# Reshaping a nanobody against a BrnT family toxin

A tryptophan near the N-terminus of the target, a BrnT family toxin from Synechococcales, offers a binder both a broad aromatic surface and a backbone to pair with. Our binder is a nanobody. All structures and binding effects here are computed rather than measured, and they may be mistaken.

Target sequence: MLPLLPFEFEWDDNKCQRTLQDRGFDFGFASQAFSDPEAFRERDTRLEHGEDRVRLYGQIQKKFVVVFYIERQGRLRIISTRRANSREIQAHRQRRTNASDA

Starting nanobody: QVQLVESGGGLVQAGGSLRLSCAASGFTISDQSVHWYRQAPGKEREWVAAIYGGGGSIHYADSVKGRFTISRDNAKNTVYLQMNSLKPEDTAVYYCNVLVRITRTRLAPYWGQGTQVTVSA

Predicted complex (target, then binder):
């Protein structure tokens, strides 16, 4: 599957600054995960929020991250981000291995 | 001012080679993921290759694997696409694309104007 075209990103400044303070990286850094052609997306199909919510699992250099974002009108609003845990990293690697072994 | 300029396109016979360049100004290209796309007449823009920022992992579309090589020259602030064993189906306008910070809270995609590659049978 081909990577998606890059989108315009936006975010709340206060949330981004808190993330930088708490986790050592910000939303600007996290946006690079969208360039990972092996990125995996889980869409939240619950319509109660009135928006398409998505969780992206992606790799940036040697770092694996999870990015929570809202997708609308060709823009991506980053809500939060964190480092992936070991189970998430293993799942990401397994998806790559299965694609290669075919 | 952010600017991307593609160059190196031209007319070449099948089996030939071309080297495309994507030169950046107004930002440091080595910190960014750089993508090559192409668009043939009447077709949608198709992803070709990428080199990611920082560590520089490299990826290719299946249709070009083994024939195209992407690389970066940080001193020249430039990304290259070496295209070998060209086929008529590679005929397209080739674009480079970068995601650039435009404000404290916004990143926007930038594209060059493109360079034409024409491969004759």
């Amino acid at each position: 599957m081909l990577p998606l075209l890059p989108f315009e990103f936006e975010w709340d400044d206060n949330k981004c600054q808190r993330t930088l303070q708490d986790r050592g990286f910000d939303f600007g850094f996290a946006s690079q995960a969208f360039s990972d052609p092996e990125a995996f997306r889980e869409r939240d199909t619950r319509l109660e929020h009135g928006e398409d919510r998505v969780r992206l699992y992606g790799q940036i250099q040697k770092k694996f991250v999870v990015v929570f974002y809202i997708e609308r009108q060709g823009r991506l609003r980053i809500i939060s981000t964190r480092r992936a845990n070991s189970r998430e990293i293993q799942a990401h690697r397994q998806r790559r291995t299965n694609a290669s072994d075919a | 001012q952010v600017q991307l300029v593609e160059s190196g396109g031209g007319l070449v016979q099948a089996g030939g080679s071309l080297r495309l360049s994507c030169a950046a100004s107004g930002f440091t290209i080595s910190d960014q993921s750089v993508h090559w796309y192409r668009q043939a007449p009447g077709k949608e823009r198709e992803w070709v290759a990428a080199i990611y920022g920082g560590g520089g992992s490299i990826h290719y579309a299946d249709s070009v694997k083994g024939r195209f090589t992407i690389s970066r020259d940080n001193a020249k602030n430039t990304v290259y696409l070496q295209m070998n064993s060209l086929k008529p189906e590679d005929t397209a306008v080739y674009y480079c694309n970068v995601l650039v910070r435009i404000t404290r809270t916004r990143l926007a995609p930038y594209w060059g104007q493109g360079t034409q590659v024409t491969v004759s049978a």

Numbering runs sequentially along each chain, not by an antibody scheme. Each step mutates the parent sequence, meaning the best design so far.

## CDR3 and its neighbours

Step 1 is L99I+L107A, both in CDR3, and it would seem to leave predicted affinity higher. I99 keeps leucine's contact with target F9, adds target S31 and makes a backbone hydrogen bond to target Q32. The smaller A107 still pairs with the backbone of target F9 and rests against F9 and W11. The pose shifts, and binder Y52 loses its hold on target S35 and D36. The new shapes may seat CDR3 better against the target helix, though neither mutation can be credited alone. Both carry forward.

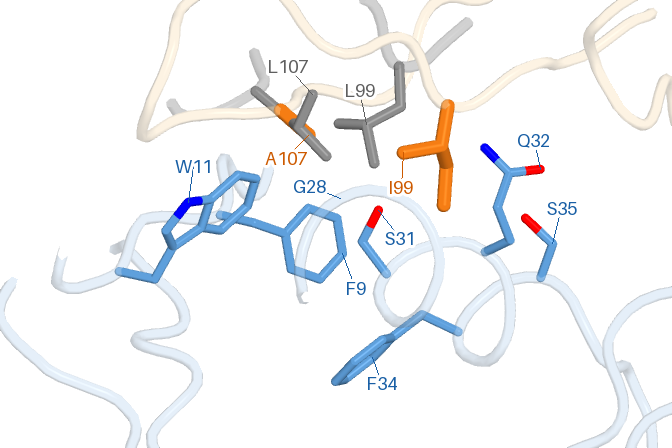
L99I+L107A near target F9, W11, S31 and Q32, with old side chains gray, new ones orange and target residues blue. Dashes in these pictures mark polar contacts in a single prediction; the description keeps to bonds found in a majority of the models.

Step 2 tries Y52W+R106N, and there is reason to expect weaker binding. The pose shifts again. In CDR2, Y52 lies against target I60 and Q61, whereas tryptophan meets only I60. In CDR3, N106 trades arginine's salt bridge to target E8 and contact with E10 for a hydrogen bond to the F9 backbone. Either loss could matter, and the parent sequence stands.

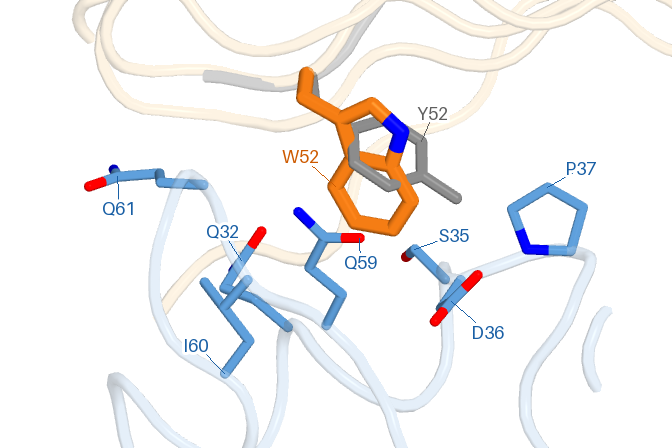
Y52W near target Q59, I60 and Q61, with the old binder laid onto the new pose.

In step 3, T105F strongly disfavors complex formation in our calculations. The CDR3 threonine pairs its backbone with target W11 and nestles against W11 and D13. With phenylalanine, no reliable binding arrangement emerges. Perhaps the ring is too bulky here, so threonine stays.

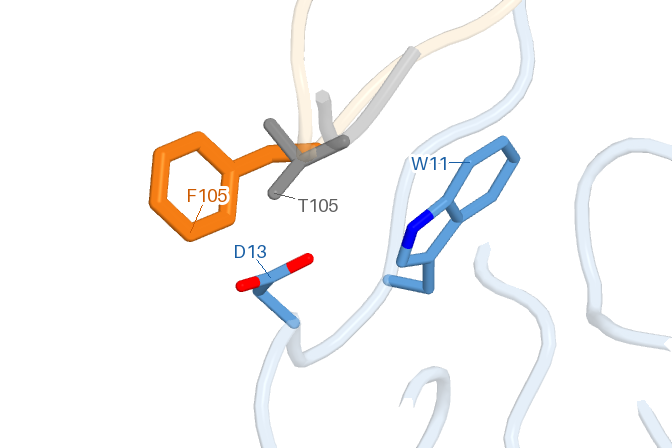
T105F beside target W11 and D13.

Step 4, the CDR3 variant I102H+R106Y, is predicted to bind less tightly than the parent sequence. Neither residue at 102 touches the target consistently. Y106 hydrogen-bonds to target E8 and lies against E8 and R75. It removes a positive charge near R75 but also the salt bridge to E8, which may be worth more. The pair is dropped.

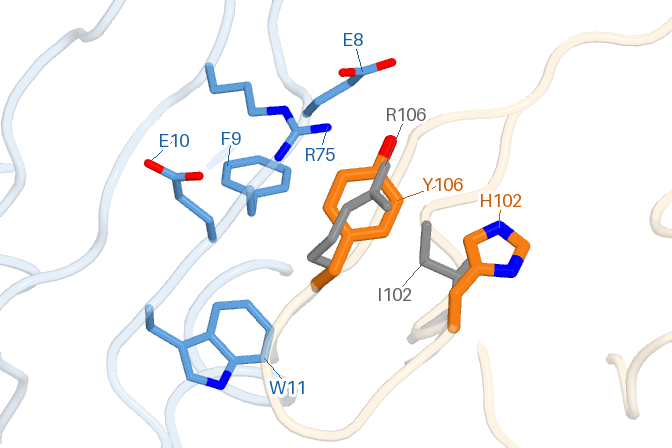
I102H+R106Y with target E8, E10 and R75.

For step 5, G54A+R104H, the prediction in a word is worse. CDR2 position 54 only grazes target Q61 either way. H104 preserves the backbone hydrogen bond to target W11 and the contact with D13, but loses arginine's salt bridge to D13. A shorter, mostly uncharged histidine plausibly suits that aspartate less, though its effect is not isolated. Neither mutation is kept.

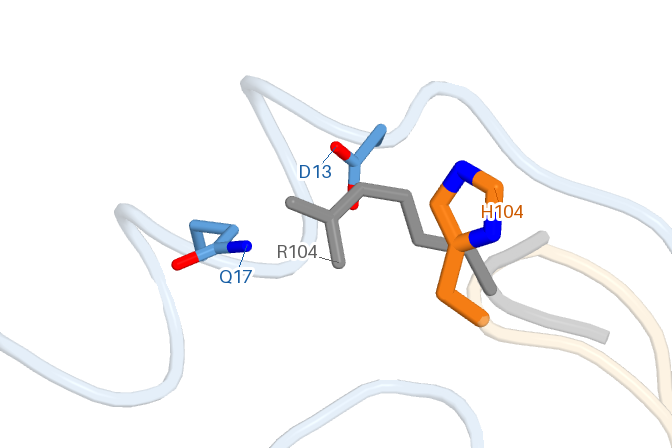
R104H near target D13 and Q17.

With H35Y+R104M in step 6, the binder is expected to bind far less tightly. In the parent sequence, H35 of CDR1 rests on target S35, and R104 pairs with target D13. The variant has no dependable pose and is discarded. Crowding by tyrosine and methionine's lack of charge are both possible causes.

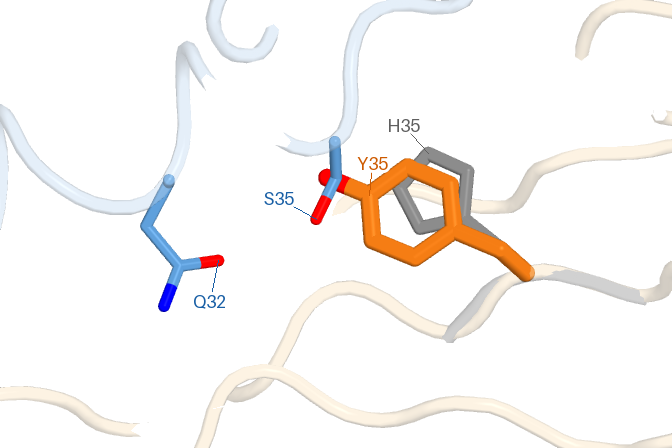
H35Y near target Q32 and S35, with the variant laid onto the earlier design's pose.

## CDR2 and the target's Q59 to K62 stretch

Step 7 is Y52L, which would seem to leave predicted affinity much higher. Leucine settles against Q59 on a target strand, replacing tyrosine's contacts with I60 and Q61. Meanwhile, binder H59 gains contacts with target P37 and E38. A smaller aliphatic side chain may let CDR2 sit more snugly, bringing a neighbour into play. Y52L joins the parent sequence.

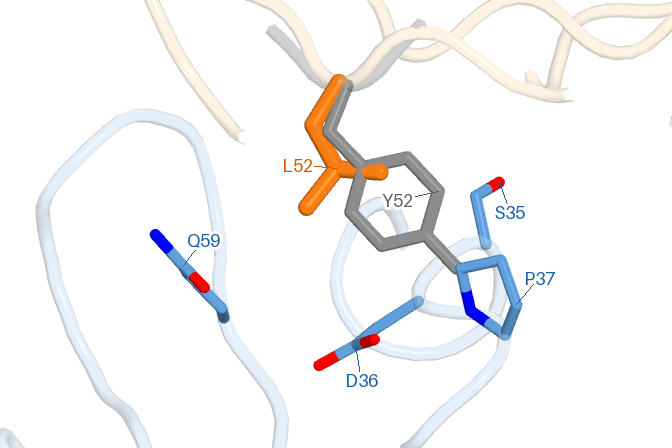
Y52L near target P37 and Q59, with the old binder laid onto the new pose.

Step 8, G55W, gives reason to expect weaker binding. Glycine only brushes target K62, while tryptophan leans on it, but binder L52 loses target Q59. The ring seems to gain its contact at the expense of the loop's fit, and glycine stays.

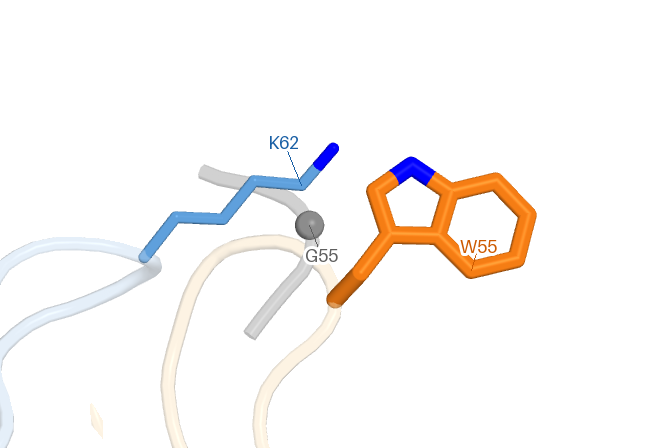
G55W beside target K62.

In step 9, our calculations indicate that G55K+T105N disfavors complex formation. K55 scarcely reaches target K62, and N105 retains threonine's backbone pairing with target W11 and its packing against W11 and D13. These unchanged contacts do not explain the decline. The pair is set aside.

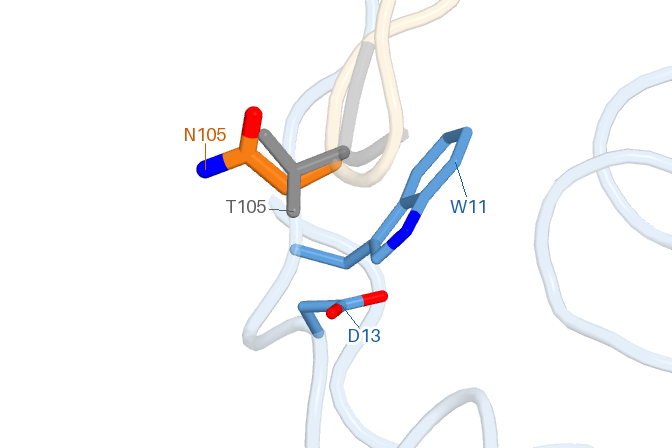
T105N beside target W11 and D13.

Step 10, the G53A+R101Y variant, is predicted to bind far less tightly than the parent sequence. A53 turns a glancing contact with target Q61 into a firmer one, while binder D31 loses its backbone hydrogen bond to Q61. In CDR3, Y101 gains contacts with target W11 and G28 but replaces a salt bridge to D26 with a hydrogen bond. Lost charge pairing, crowding around Q61 or both may be responsible. Neither mutation survives.

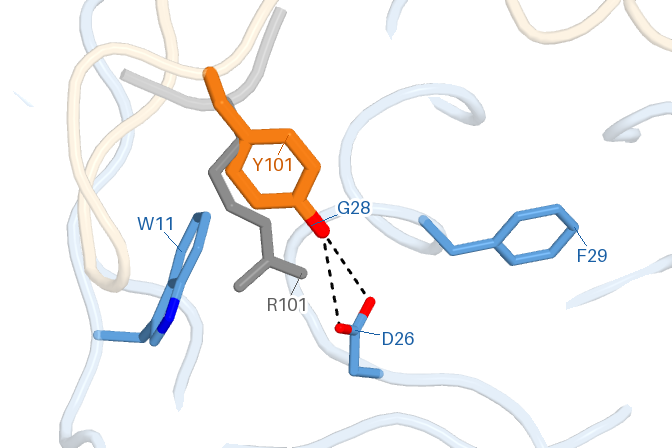
R101Y among target W11, D26, G28 and F29.

For step 11, G54S, the one-word prediction is better. Serine, like glycine, only skims target Q61 and K62, so the contacts offer no explanation. It might restrict the flexibility of this glycine-rich loop, but that is conjecture. G54S enters the parent sequence.

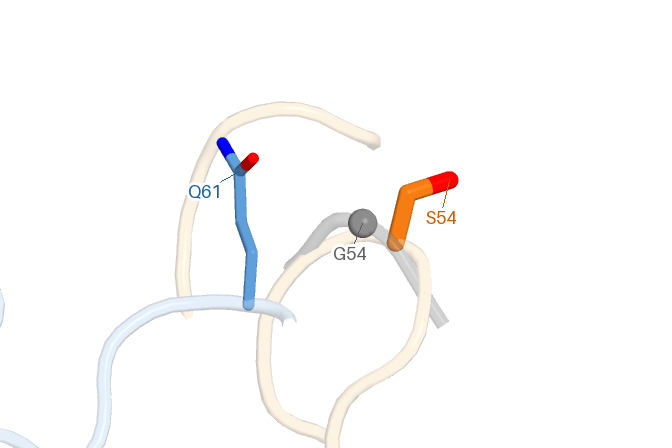
G54S near target Q61.

## CDR1 and the target helix around Q32

With S33N in step 12, the binder is expected to bind much less tightly. Asparagine keeps this CDR1 position's backbone hydrogen bond to target Q32 and adds bonds to the Q32 backbone and to S35. However, binder I99 loses target F34. New hydrogen bonds must repay the cost of shedding water, and these may not make up for the disturbed packing. Serine stays.

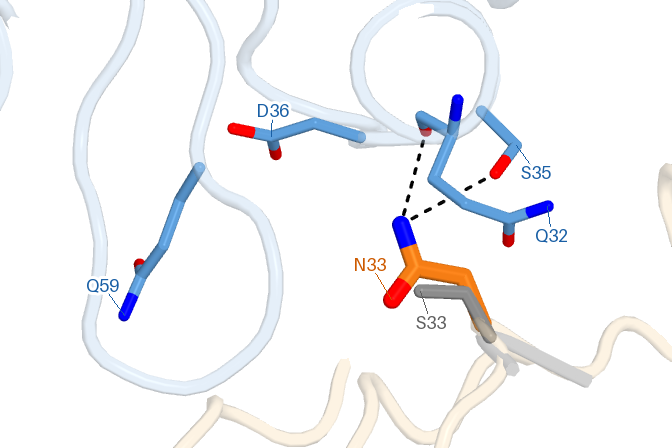
S33N near target Q32, S35 and D36.

Step 13, S33N+L52Y, would seem to leave modelled affinity far lower. N33 makes only the backbone bond to target Q32 that serine already provides, and Y52 touches target Q61 as well as Q59. Elsewhere, binder Q32 loses its hydrogen bond to target Q32, and binder H35 and H59 both leave target P37. The larger side chains may unseat their neighbours. The parent sequence is unchanged.

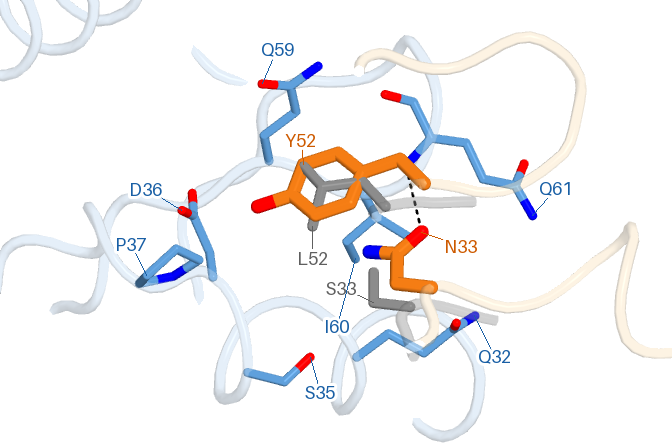
S33N+L52Y with target Q32, P37, Q59 and Q61.

Step 14 is S33N+P109V, and there is reason to expect much weaker binding. N33 again adds bonds to target Q32 and S35. In CDR3, proline only brushes target L5 and F7, whereas valine, which has the backbone NH that proline lacks, pairs with the F7 backbone and packs against that residue. Yet binder D31, L52 and H59 lose their contacts with target Q61, Q59 and E38, respectively. Because S33N fares badly alone, valine's own effect remains unknown. Both are dropped.

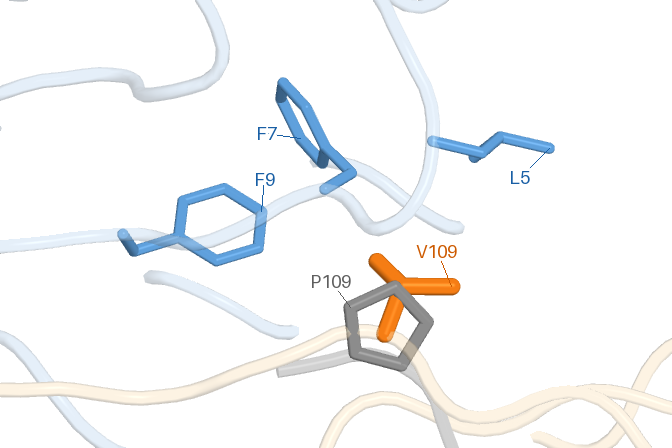
P109V near target L5, F7 and F9.

## CDR2 beside target Q61

In step 15, L52Y alone strongly disfavors complex formation in our calculations. Tyrosine leaves target Q59 for I60 and Q61. Binder D31 and S33 lose their backbone hydrogen bonds to target Q61 and Q32, and binder H35 leaves target P37. Together with step 7, this suggests that a large ring here disrupts the fit well beyond its own position. Leucine remains.

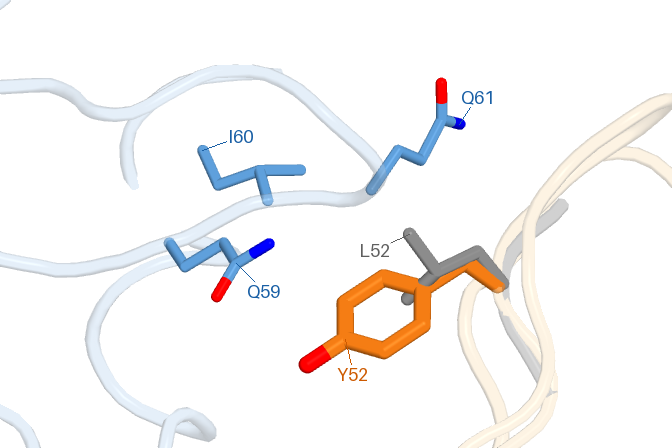
L52Y near target Q59, I60 and Q61, with the old binder laid onto the new pose.

With G55F in step 16, the binder is expected to bind far less tightly. Phenylalanine presses on target Q61 and K62, which glycine hardly reaches, but binder S33, H35 and L52 lose their contacts with target Q32, P37 and Q59, respectively. As with tryptophan, added bulk appears to displace useful contacts, and glycine is retained.

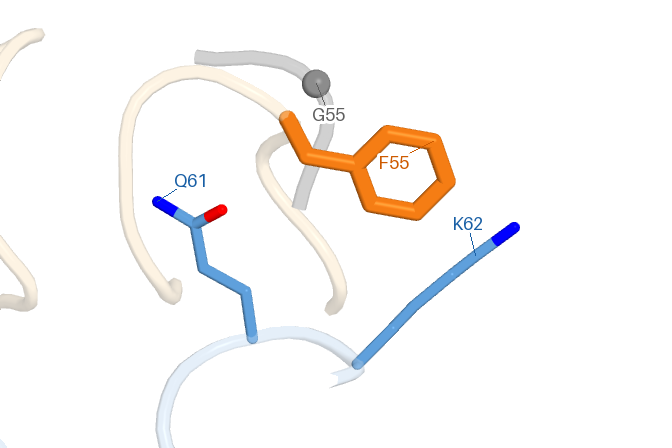
G55F beside target Q61 and K62, with the old binder laid onto the new pose.

## The whole interface

The best design carries Y52L+G54S+L99I+L107A. It is predicted to bind far better than the starting nanobody, and its interface is modelled with confidence.

Final sequence: QVQLVESGGGLVQAGGSLRLSCAASGFTISDQSVHWYRQAPGKEREWVAAILGSGGSIHYADSVKGRFTISRDNAKNTVYLQMNSLKPEDTAVYYCNVIVRITRTRAAPYWGQGTQVTVSA

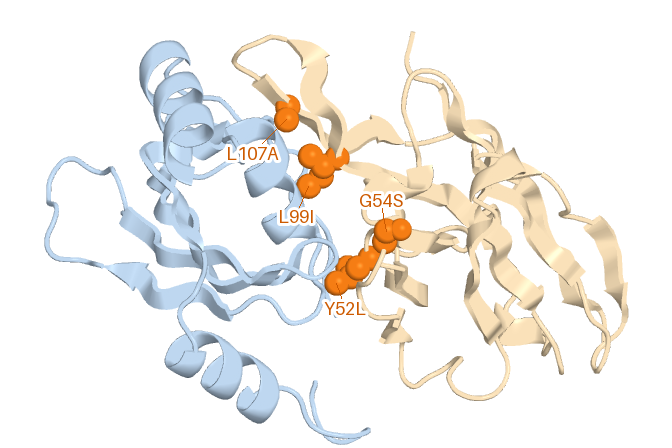
The final complex, with the target pale blue, the binder pale orange and the side chains that differ from the start as orange spheres.

The predictions favor a CDR3 whose backbone pairs with target W11 and F9 through compact T105 and A107, while hydrophobic I99 packs against target F9, S31 and F34. They also favor arginines at binder positions 101, 104 and 106, facing target D26, D13 and E8. Every variant replacing one of these fares worse, although each carries another mutation too.

In CDR2, the preferred residues are leucine at 52 against target Q59, serine at 54 and glycine at 55. In CDR1, serine is preferred to asparagine at 33 beside target Q32, and binder H35 joins H59 against target P37. The predictions argue against aromatic rings at binder positions 52, 55 and 105, and against gaining a local contact at the cost of established ones elsewhere.